# Reading substitutions in a minibinder for holo-[acyl-carrier-protein] synthase

The binder covers a surface of holo-[acyl-carrier-protein] synthase made of several helices and a neighbouring loop, where aromatic and aliphatic side chains lie among arginines. Every structure and outcome described here is a computational prediction, untested by experiment.

Target sequence: MIVGTGTDLTEIDRIANSIERFGERFLQRIYTAGEIHYCLKKKNSAESLAARFAAKEAGAKALGTGIAKGVSWQEIEVTHLPGGRPAVRFHGRAAERAAAMGVTSSHLSLSHSRAMAIATVILESH

Starting binder, a helical protein of 84 residues: MSKKEQLEAAFFIKVLLDDALDDDKGDAKEMLELLEAIEPDASDESKKIVRKGLRIVKRKRAGLSKGTEWISQVKQLAKKLLAQ

Co-folded model of the target and the binder:
């Protein structure tokens, strides 16, 4: 049974410009160290980071909270499955919220154009 | 600040405020440091908004206000910054 869905669009230039202006202060506020390490290895790091920003928003929407009510940016983490597929993982209060909803599996899809990154999160209870 | 720089500042302020918790340790300090970083380069109109935000956050850090009200107040100022 689907118990939550969320989708978000993020402008890649908004992320790129924020990194250029604010540097590590911006990155470390939103992303986990693992996400930063992974994305900064990519040729287009802003694109990868924008996708993860969208994933955090989409994950928070799927939880029904948004990034609010104790759910923080870093508690919604994009990781990778064997073979390199992106996945979403919840920590802390985000994890507590997912447990309270009966979430047993989560699904993440990422895509982008030149200008925009998109993420979709689907939460299931079995 | 150019319009682009205004948008960048407002965006980061919103990012900080979205998951801010009511404590006097990290969140209010991070907001103070961000507002201090953007204030010198702000346009005259934006400086007025940023300085109001600085006063709100300084009062919170000094213990002159309590709770999460500073979060709502600074969030509204970020919206005004975007609307310019």
């Amino acid at each position: 049974m689907i118990v939550g869905t969320g989708t978000d669009l993020t402008e890649i230039d908004r992320i790129a410009n924020s990194i250029e202006r604010f540097g590590e202060r911006f990155l470390q506020r939103i992303y986990t160290a693992g996400e930063i390490h992974y994305c900064l290895k990519k040729k287009n790091s802003a694109e990868s980071l924008a996708a993860r920003f969208a994933a955090k928003e989409a994950g928070a929407k799927a939880l029904g909270t948004g990034i609010a009510k104790g759910v923080s940016w870093q508690e919604i983490e994009v990781t990778h499955l064997p073979g390199g597929r992106p996945a979403v993982r919840f920590h802390g209060r985000a994890a507590e919220r997912a447990a309270a909803m009966g979430v047993t599996s989560s699904h993440l899809s990422l895509s982008h154009s030149r200008a925009m990154a998109i993420a979709t999160v689907i939460l299931e209870s079995h | 600040m150019s319009k682009k720089e205004q948008l960048e500042a407002a965006f980061f302020i919103k990012v900080l405020l979205d998951d801010a918790l009511d404590d006097d340790k990290g969140d209010a300090k991070e907001m103070l440091e961000l507002l201090e970083a953007i204030e010198p380069d702000a346009s005259d109109e934006s400086k007025k908004i940023v300085r109001k935000g600085l006063r709100i956050v300084k009062r919170k850090r000094a213990g002159l206000s309590k709770g999460t009200e500073w979060i709502s107040q600074v969030k509204q100022l970020a919206k005004k910054l975007l609307a310019q």

Each variant is compared with the parent sequence, meaning the best design up to that point. All substitutions are in the binder.

## 1. Positions 19 and 30

How does binding shift, if at all, with D to L at position 19 and E to K at position 30?

Result: Predicted binding shifts sharply downward. Binder D19 (helix 1) and E30 (helix 2) both form salt bridges with target R29, and D19 also hydrogen-bonds to the backbone of target W73. The variant cannot be placed reliably, but removing two acids and adding a positive charge beside an arginine is plausibly costly.

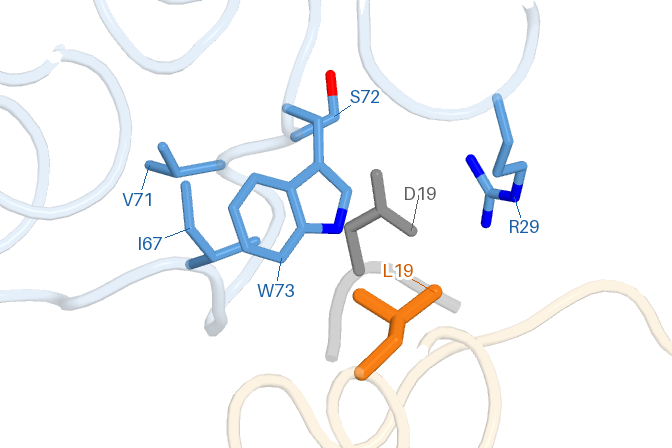
D to L at position 19 is overlaid on the parent pose, with the old side chain gray, the new one orange, and target R29, S72 and W73 blue. Each close-up shows one of several predicted models, with close polar atoms joined by dashes; the description keeps to bonds found in a majority of the models.

## 2. Positions 11 and 15

How would F to L at position 11 and V to I at position 15 change the interaction?

Result: They are predicted to weaken it. On helix 1, binder F11 rests against target R14, I15, F26 and F53, while binder V15 meets target I30, F53 and W73. The new contacts are uncertain. Both replacements are hydrophobic, which suggests that shape matters too.

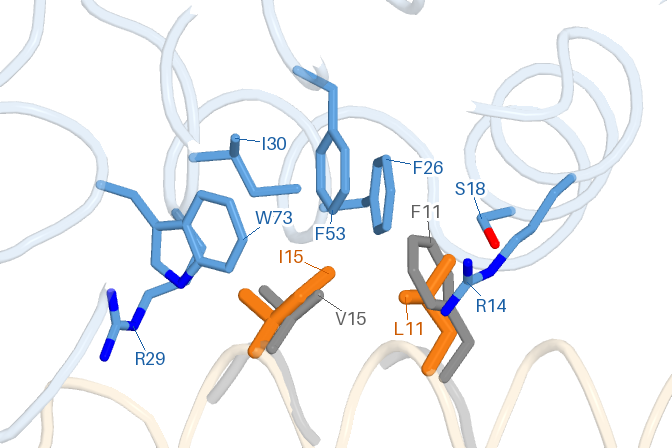
F to L at position 11 and V to I at position 15 appear with target F26, I30, F53 and W73.

## 3. Positions 12 and 34

Would I regret ordering F to Y at position 12 with L to S at position 34?

Result: Probably; predicted binding gets far worse. Binder F12 lies among target F22, R25, F26 and R29, and binder L34 reaches the same F22 from helix 2. No dependable arrangement emerges for the variant. Either new hydroxyl may suit this aromatic patch poorly.

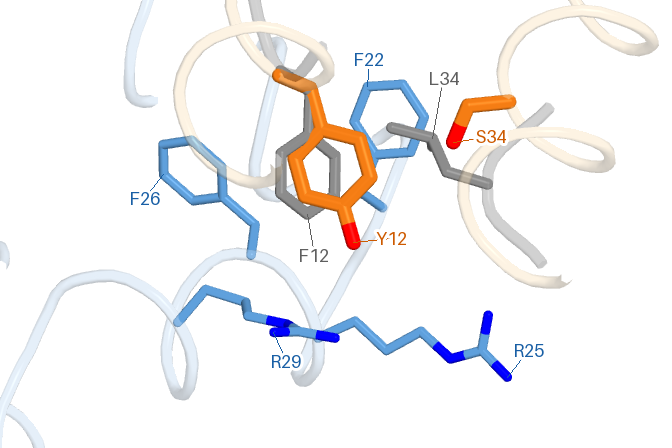
F to Y at position 12 and L to S at position 34 appear with target F22, R25, F26 and R29.

## 4. Positions 19 and 34

Does binding shift with D to N at position 19 and L to K at position 34?

Result: It is predicted to shift far downward. Asparagine lacks the charge that pairs binder D19 with target R29, and lysine brings a charge where binder L34 covers target F22. Either could be responsible, though the variant's placement is too uncertain to tell.

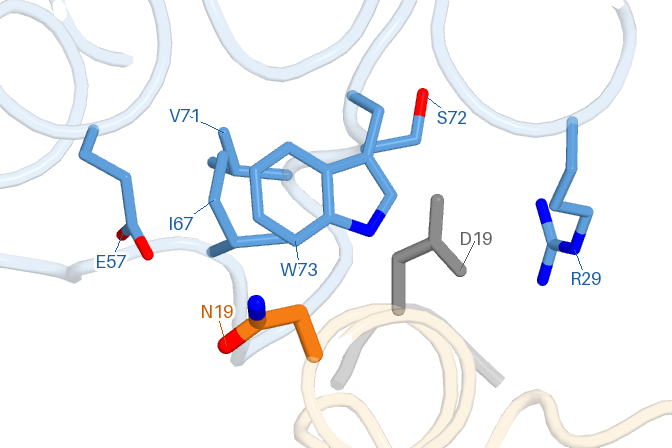
D to N at position 19 is overlaid on the parent pose near target R29, S72 and W73.

## 5. Positions 12 and 19

What would F to G at position 12 and D to E at position 19 do to the interaction?

Result: They would weaken it greatly in the prediction, which offers no trustworthy pose. Glycine removes the ring lying against target F22 and F26 and may loosen helix 1. Glutamate keeps the charge that pairs with target R29, but its extra length may fit poorly beside target S72 and W73.

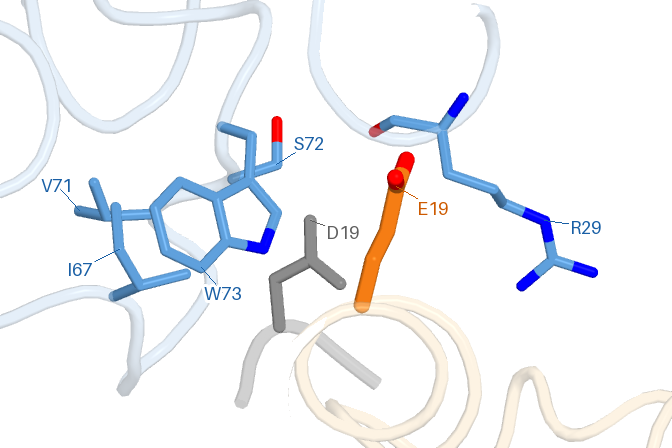
D to E at position 19 is shown with target R29, I67, S72 and W73.

## 6. Positions 17 and 19

Is L to A at position 17 with D to S at position 19 an order I'd regret?

Result: No, predicted binding improves greatly, and this variant becomes the parent sequence. Position 17 has no steady target contact before or after. Binder S19 gives up aspartate's salt bridge to target R29 and its bond to the target W73 backbone. It hydrogen-bonds to that arginine instead and still touches target S72.

Elsewhere, binder E5 gains a salt bridge to target R21, and binder E30 switches from target R29 to R25. A small hydroxyl side chain may fit position 19 better, although neither substitution is tested alone.

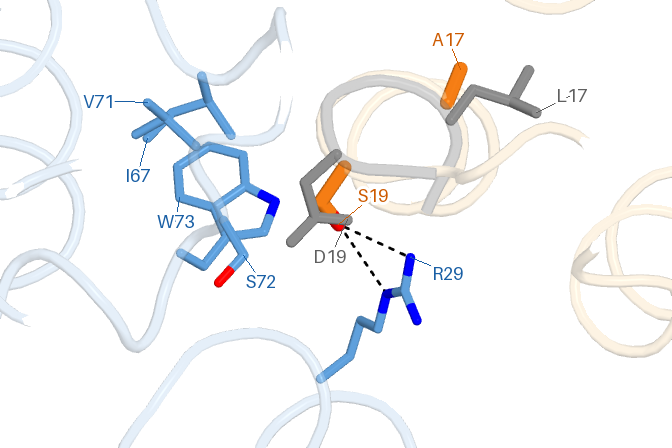
D to S at position 19 and L to A at position 17 appear with target R29, S72 and W73.

## 7. Positions 1 and 15

Which way, if either, does binding shift with M to D at position 1 and V to D at position 15?

Result: Computed binding shifts steeply downward. Binder M1 has no lasting target contact, whereas V15 sits against target I30, F53 and W73. The variant has no reliable placement, but the cost of burying a charge among those hydrophobic residues is a likely explanation.

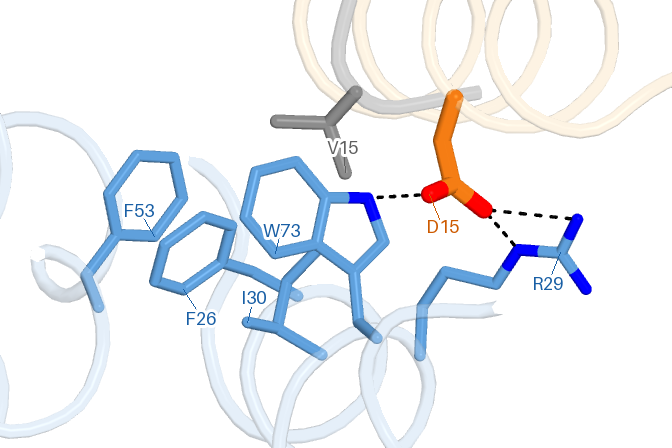
V to D at position 15 is shown with target F26, I30, F53 and W73.

## 8. Positions 5 and 27

How would E to D at position 5 and D to A at position 27 change the interaction?

Result: They likely wouldn't change predicted binding, and the parent sequence stays. Binder D5 still touches target R21, but neither it nor binder E8 keeps a salt bridge there. Position 27 loses its bridge to target R29 and binder S19 loses a hydrogen bond to it, while binder E30 regains a bridge, perhaps compensating.

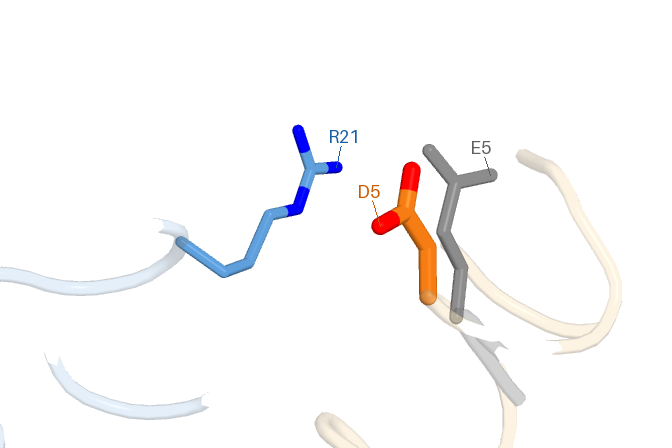
E to D at position 5 is shown beside target R21.

## 9. Positions 11 and 16

Would I be sorry to order F to Q at position 11 with L to Y at position 16?

Result: Probably; modelled binding gets much worse. Binder Q11 keeps contact with target R14 but loses I15, F26 and F53. Binder Y16, like the leucine before it, lies against target R29 and hydrogen-bonds to it. The lost hydrophobic packing at position 11 seems the likelier cause.

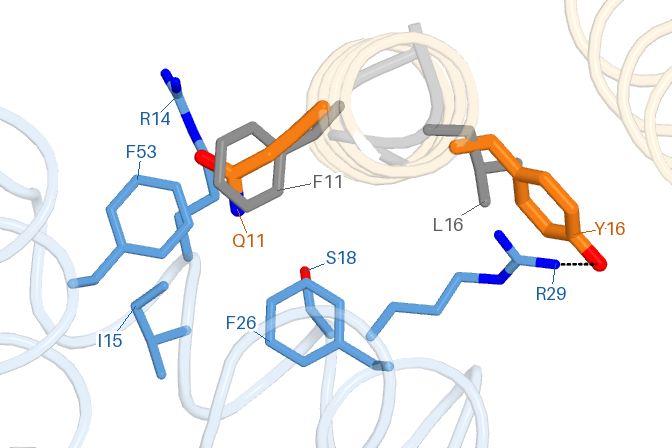
F to Q at position 11 and L to Y at position 16 appear with target R14, F26, R29 and F53.

## 10. Positions 3 and 18

How does binding shift, if at all, with K to Q at position 3 and D to G at position 18?

Result: Predicted binding doesn't appreciably shift, so neither substitution is kept. Position 3 makes no steady target contact in either form. Binder D18 leans on target I67 and W73 but lies near the like charge of target E57, while glycine only grazes the surface. Lost packing and relieved repulsion may cancel.

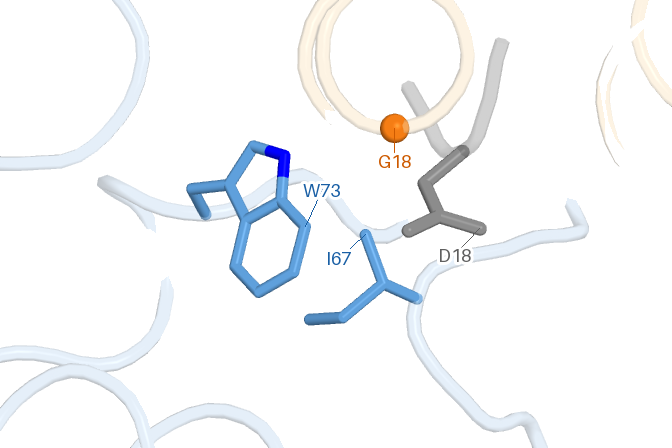
D to G at position 18 is shown with target I67 and W73.

## 11. Positions 8 and 15

How would E to K at position 8 and V to L at position 15 affect the interaction?

Result: They are expected to weaken it severely. Position 8 trades a salt bridge with target R21 for one with target E20. Binder L15 keeps valine's contacts and adds target F26, but binder F11 loses target I15 and F26. The larger leucine may crowd its neighbour, though the charge reversal could also contribute.

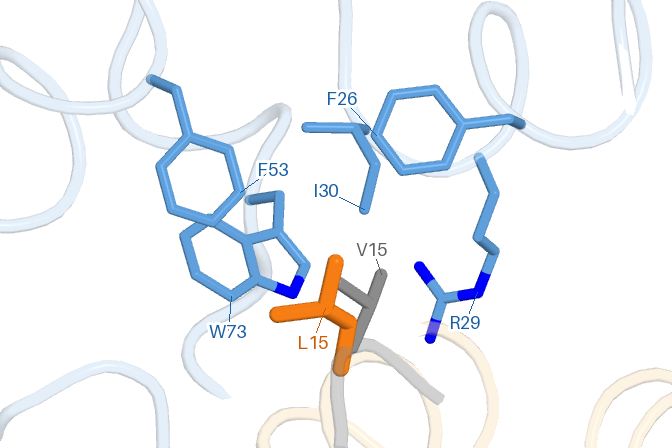
V to L at position 15 is shown with target F26, I30, F53 and W73.

## 12. Positions 9 and 11

Would I regret ordering A to F at position 9 with F to H at position 11?

Result: Probably; predicted binding gets worse. Binder F9 settles against target R21 and F22, where alanine only brushes F22. Binder H11 retains target R14, F26 and F53 but loses I15, and binder E8 loses its packing against target R21. A smaller, more polar ring at position 11 may cost more than the added phenylalanine supplies.

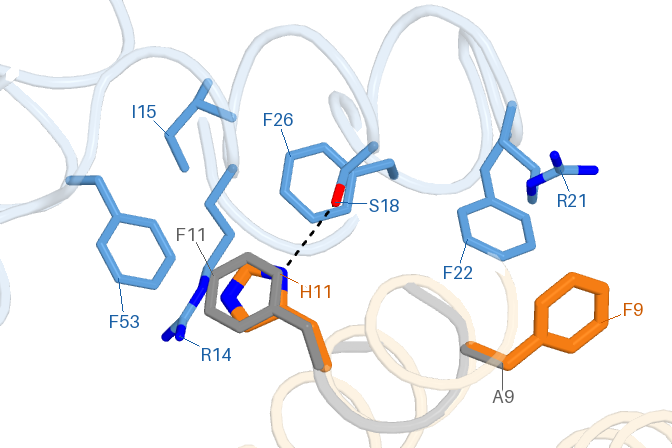
A to F at position 9 and F to H at position 11 appear with target I15, R21, F22, F26 and F53.

## 13. Positions 12 and 16

Does binding shift with F to G at position 12 and L to S at position 16?

Result: Modelled binding shifts far downward, and the variant's position on the target is unresolved. Binder F12 and L16 are a helical turn apart, covering target F22, R25, F26 and R29 between them. Shrinking both presumably strips away that packing and may destabilize the helix.

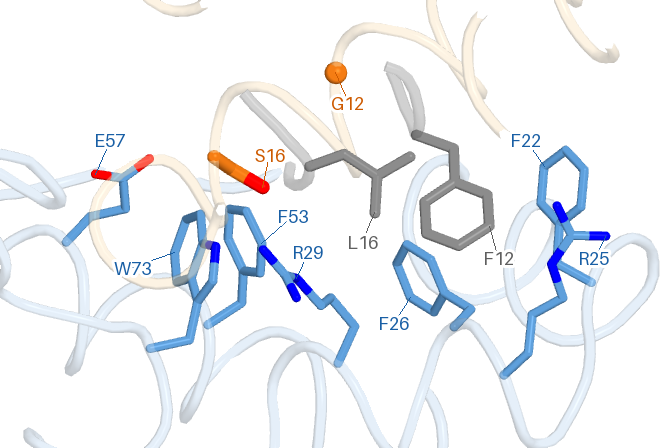
F to G at position 12 and L to S at position 16 are overlaid on the parent pose with target F22, R25, F26 and R29.

## 14. Positions 18 and 75

What would D to G at position 18 and K to F at position 75 do to the interaction?

Result: They are predicted to strengthen it, and both enter the parent sequence. On helix 4, binder K75 hardly reaches target I67, whereas F75 lies against target I67, A68 and W73. Binder G18 again removes an acid near target E57. Since that substitution makes little difference in variant 10, the new aromatic packing probably supplies the gain, possibly using room that glycine leaves.

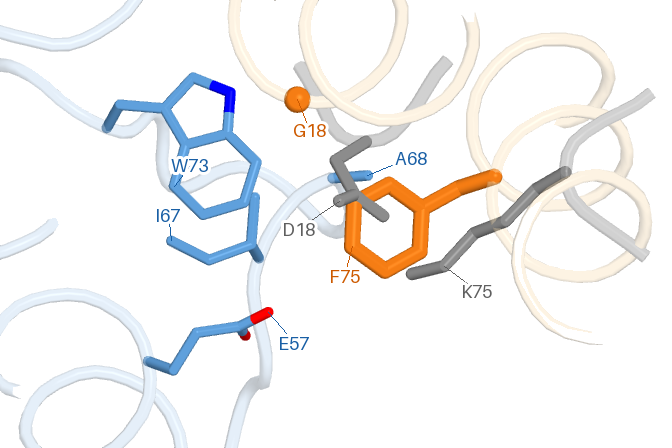
D to G at position 18 and K to F at position 75 appear with target E57, I67, A68 and W73.

## 15. Positions 14 and 72

Is K to Q at position 14 with S to P at position 72 an order I'd regret?

Result: Not really; predicted binding is about unchanged, and the parent sequence stays. Binder K14 forms a salt bridge with target E57 and rests on target W73, both of which glutamine only skims. Binder S72 touches target K69, while proline just brushes target A68. The contacts do not explain why these losses cost so little.

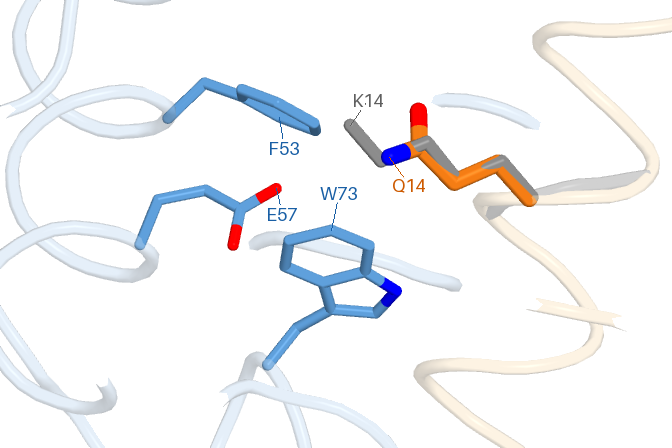
K to Q at position 14 is shown with target F53, E57 and W73.

## 16. Positions 27 and 44

Which way, if either, does binding shift with D to A at position 27 and D to S at position 44?

Result: Predicted binding shifts upward, and both substitutions are carried forward. Position 27 gives up its salt bridge to target R29, and position 44, on helix 3, has no steady target contact either way. Binder L21 moves from target S72 to R93, and binder D22 gains a hydrogen bond to target S72. The substituted residues' own contacts do not explain the gain, and since A27 also appears in the neutral variant 8, the credit remains unassigned.

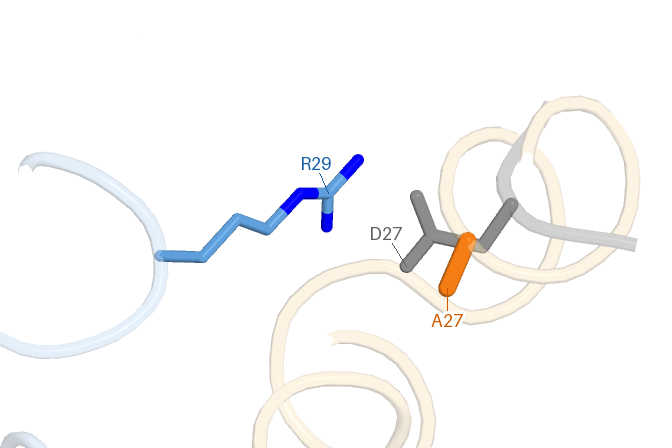
D to A at position 27 is shown beside target R29.

## 17. Positions 12 and 82

How would F to V at position 12 and L to P at position 82 change the interaction?

Result: They are predicted to weaken it greatly. Binder V12 keeps target F22 but no longer reaches R25 or F26. Binder P82 loses leucine's faint contact with target R14 and may disturb the end of helix 4. Binder E5 and E8 also lose packing against target R21, suggesting that helix 1 sits less snugly.

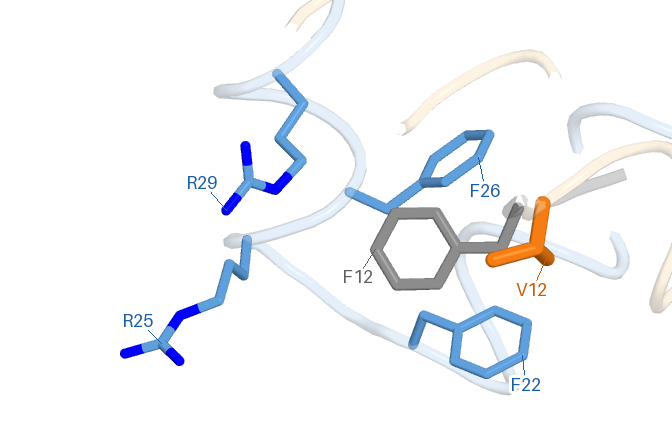
F to V at position 12 is shown with target F22, R25, F26 and R29.

## The best design

Variant 16 is the best overall, with predicted binding far better than that of the starting binder. It carries L to A at position 17, D to G at position 18, D to S at position 19, D to A at position 27, D to S at position 44 and K to F at position 75. Its interface is modelled with confidence.

Final sequence: MSKKEQLEAAFFIKVLAGSALDDDKGAAKEMLELLEAIEPDASSESKKIVRKGLRIVKRKRAGLSKGTEWISQVFQLAKKLLAQ

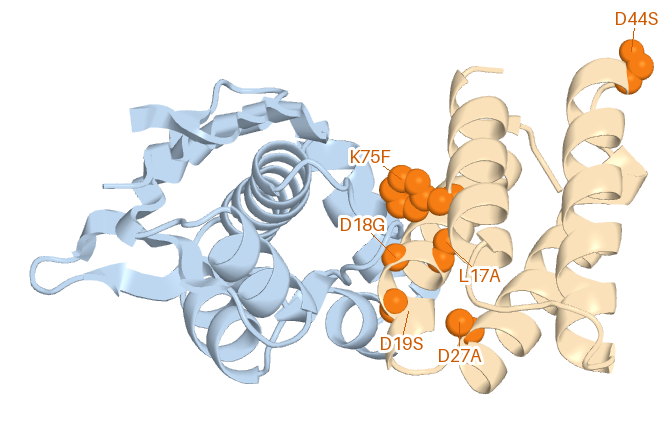
The whole final complex shows the target in pale blue and the binder in pale orange, with side chains that differ from the start as orange spheres.

## What this target wants from a binder

The predictions favor a closely fitted hydrophobic face on binder helix 1. Phenylalanine at position 11 meets target I15, F26 and F53, and phenylalanine at position 12 meets target F22, R25 and F26. A compact valine at position 15 sits against target I30, with leucine at position 16 against target R29.

Near the target loop, they favor small residues: serine at position 19 hydrogen-bonds to target R29, and glycine at position 18 makes a backbone hydrogen bond with target W73. Alongside these, phenylalanine at position 75 covers target I67, A68 and W73.

Acids line the edge, pairing binder E8 with target R21, binder D22 with target R93, binder D23 with target R29, and binder E30 with target R25 and R29. The salt bridges from positions 5, 14 and 27 appear dispensable.

Because the substitutions come in pairs, advice on single positions is an inference. With that limit, the predictions favor avoiding smaller or more polar side chains at positions 11 and 12, charge or extra bulk at position 15, leucine, asparagine or glutamate at position 19, and polar replacements for leucine at position 34.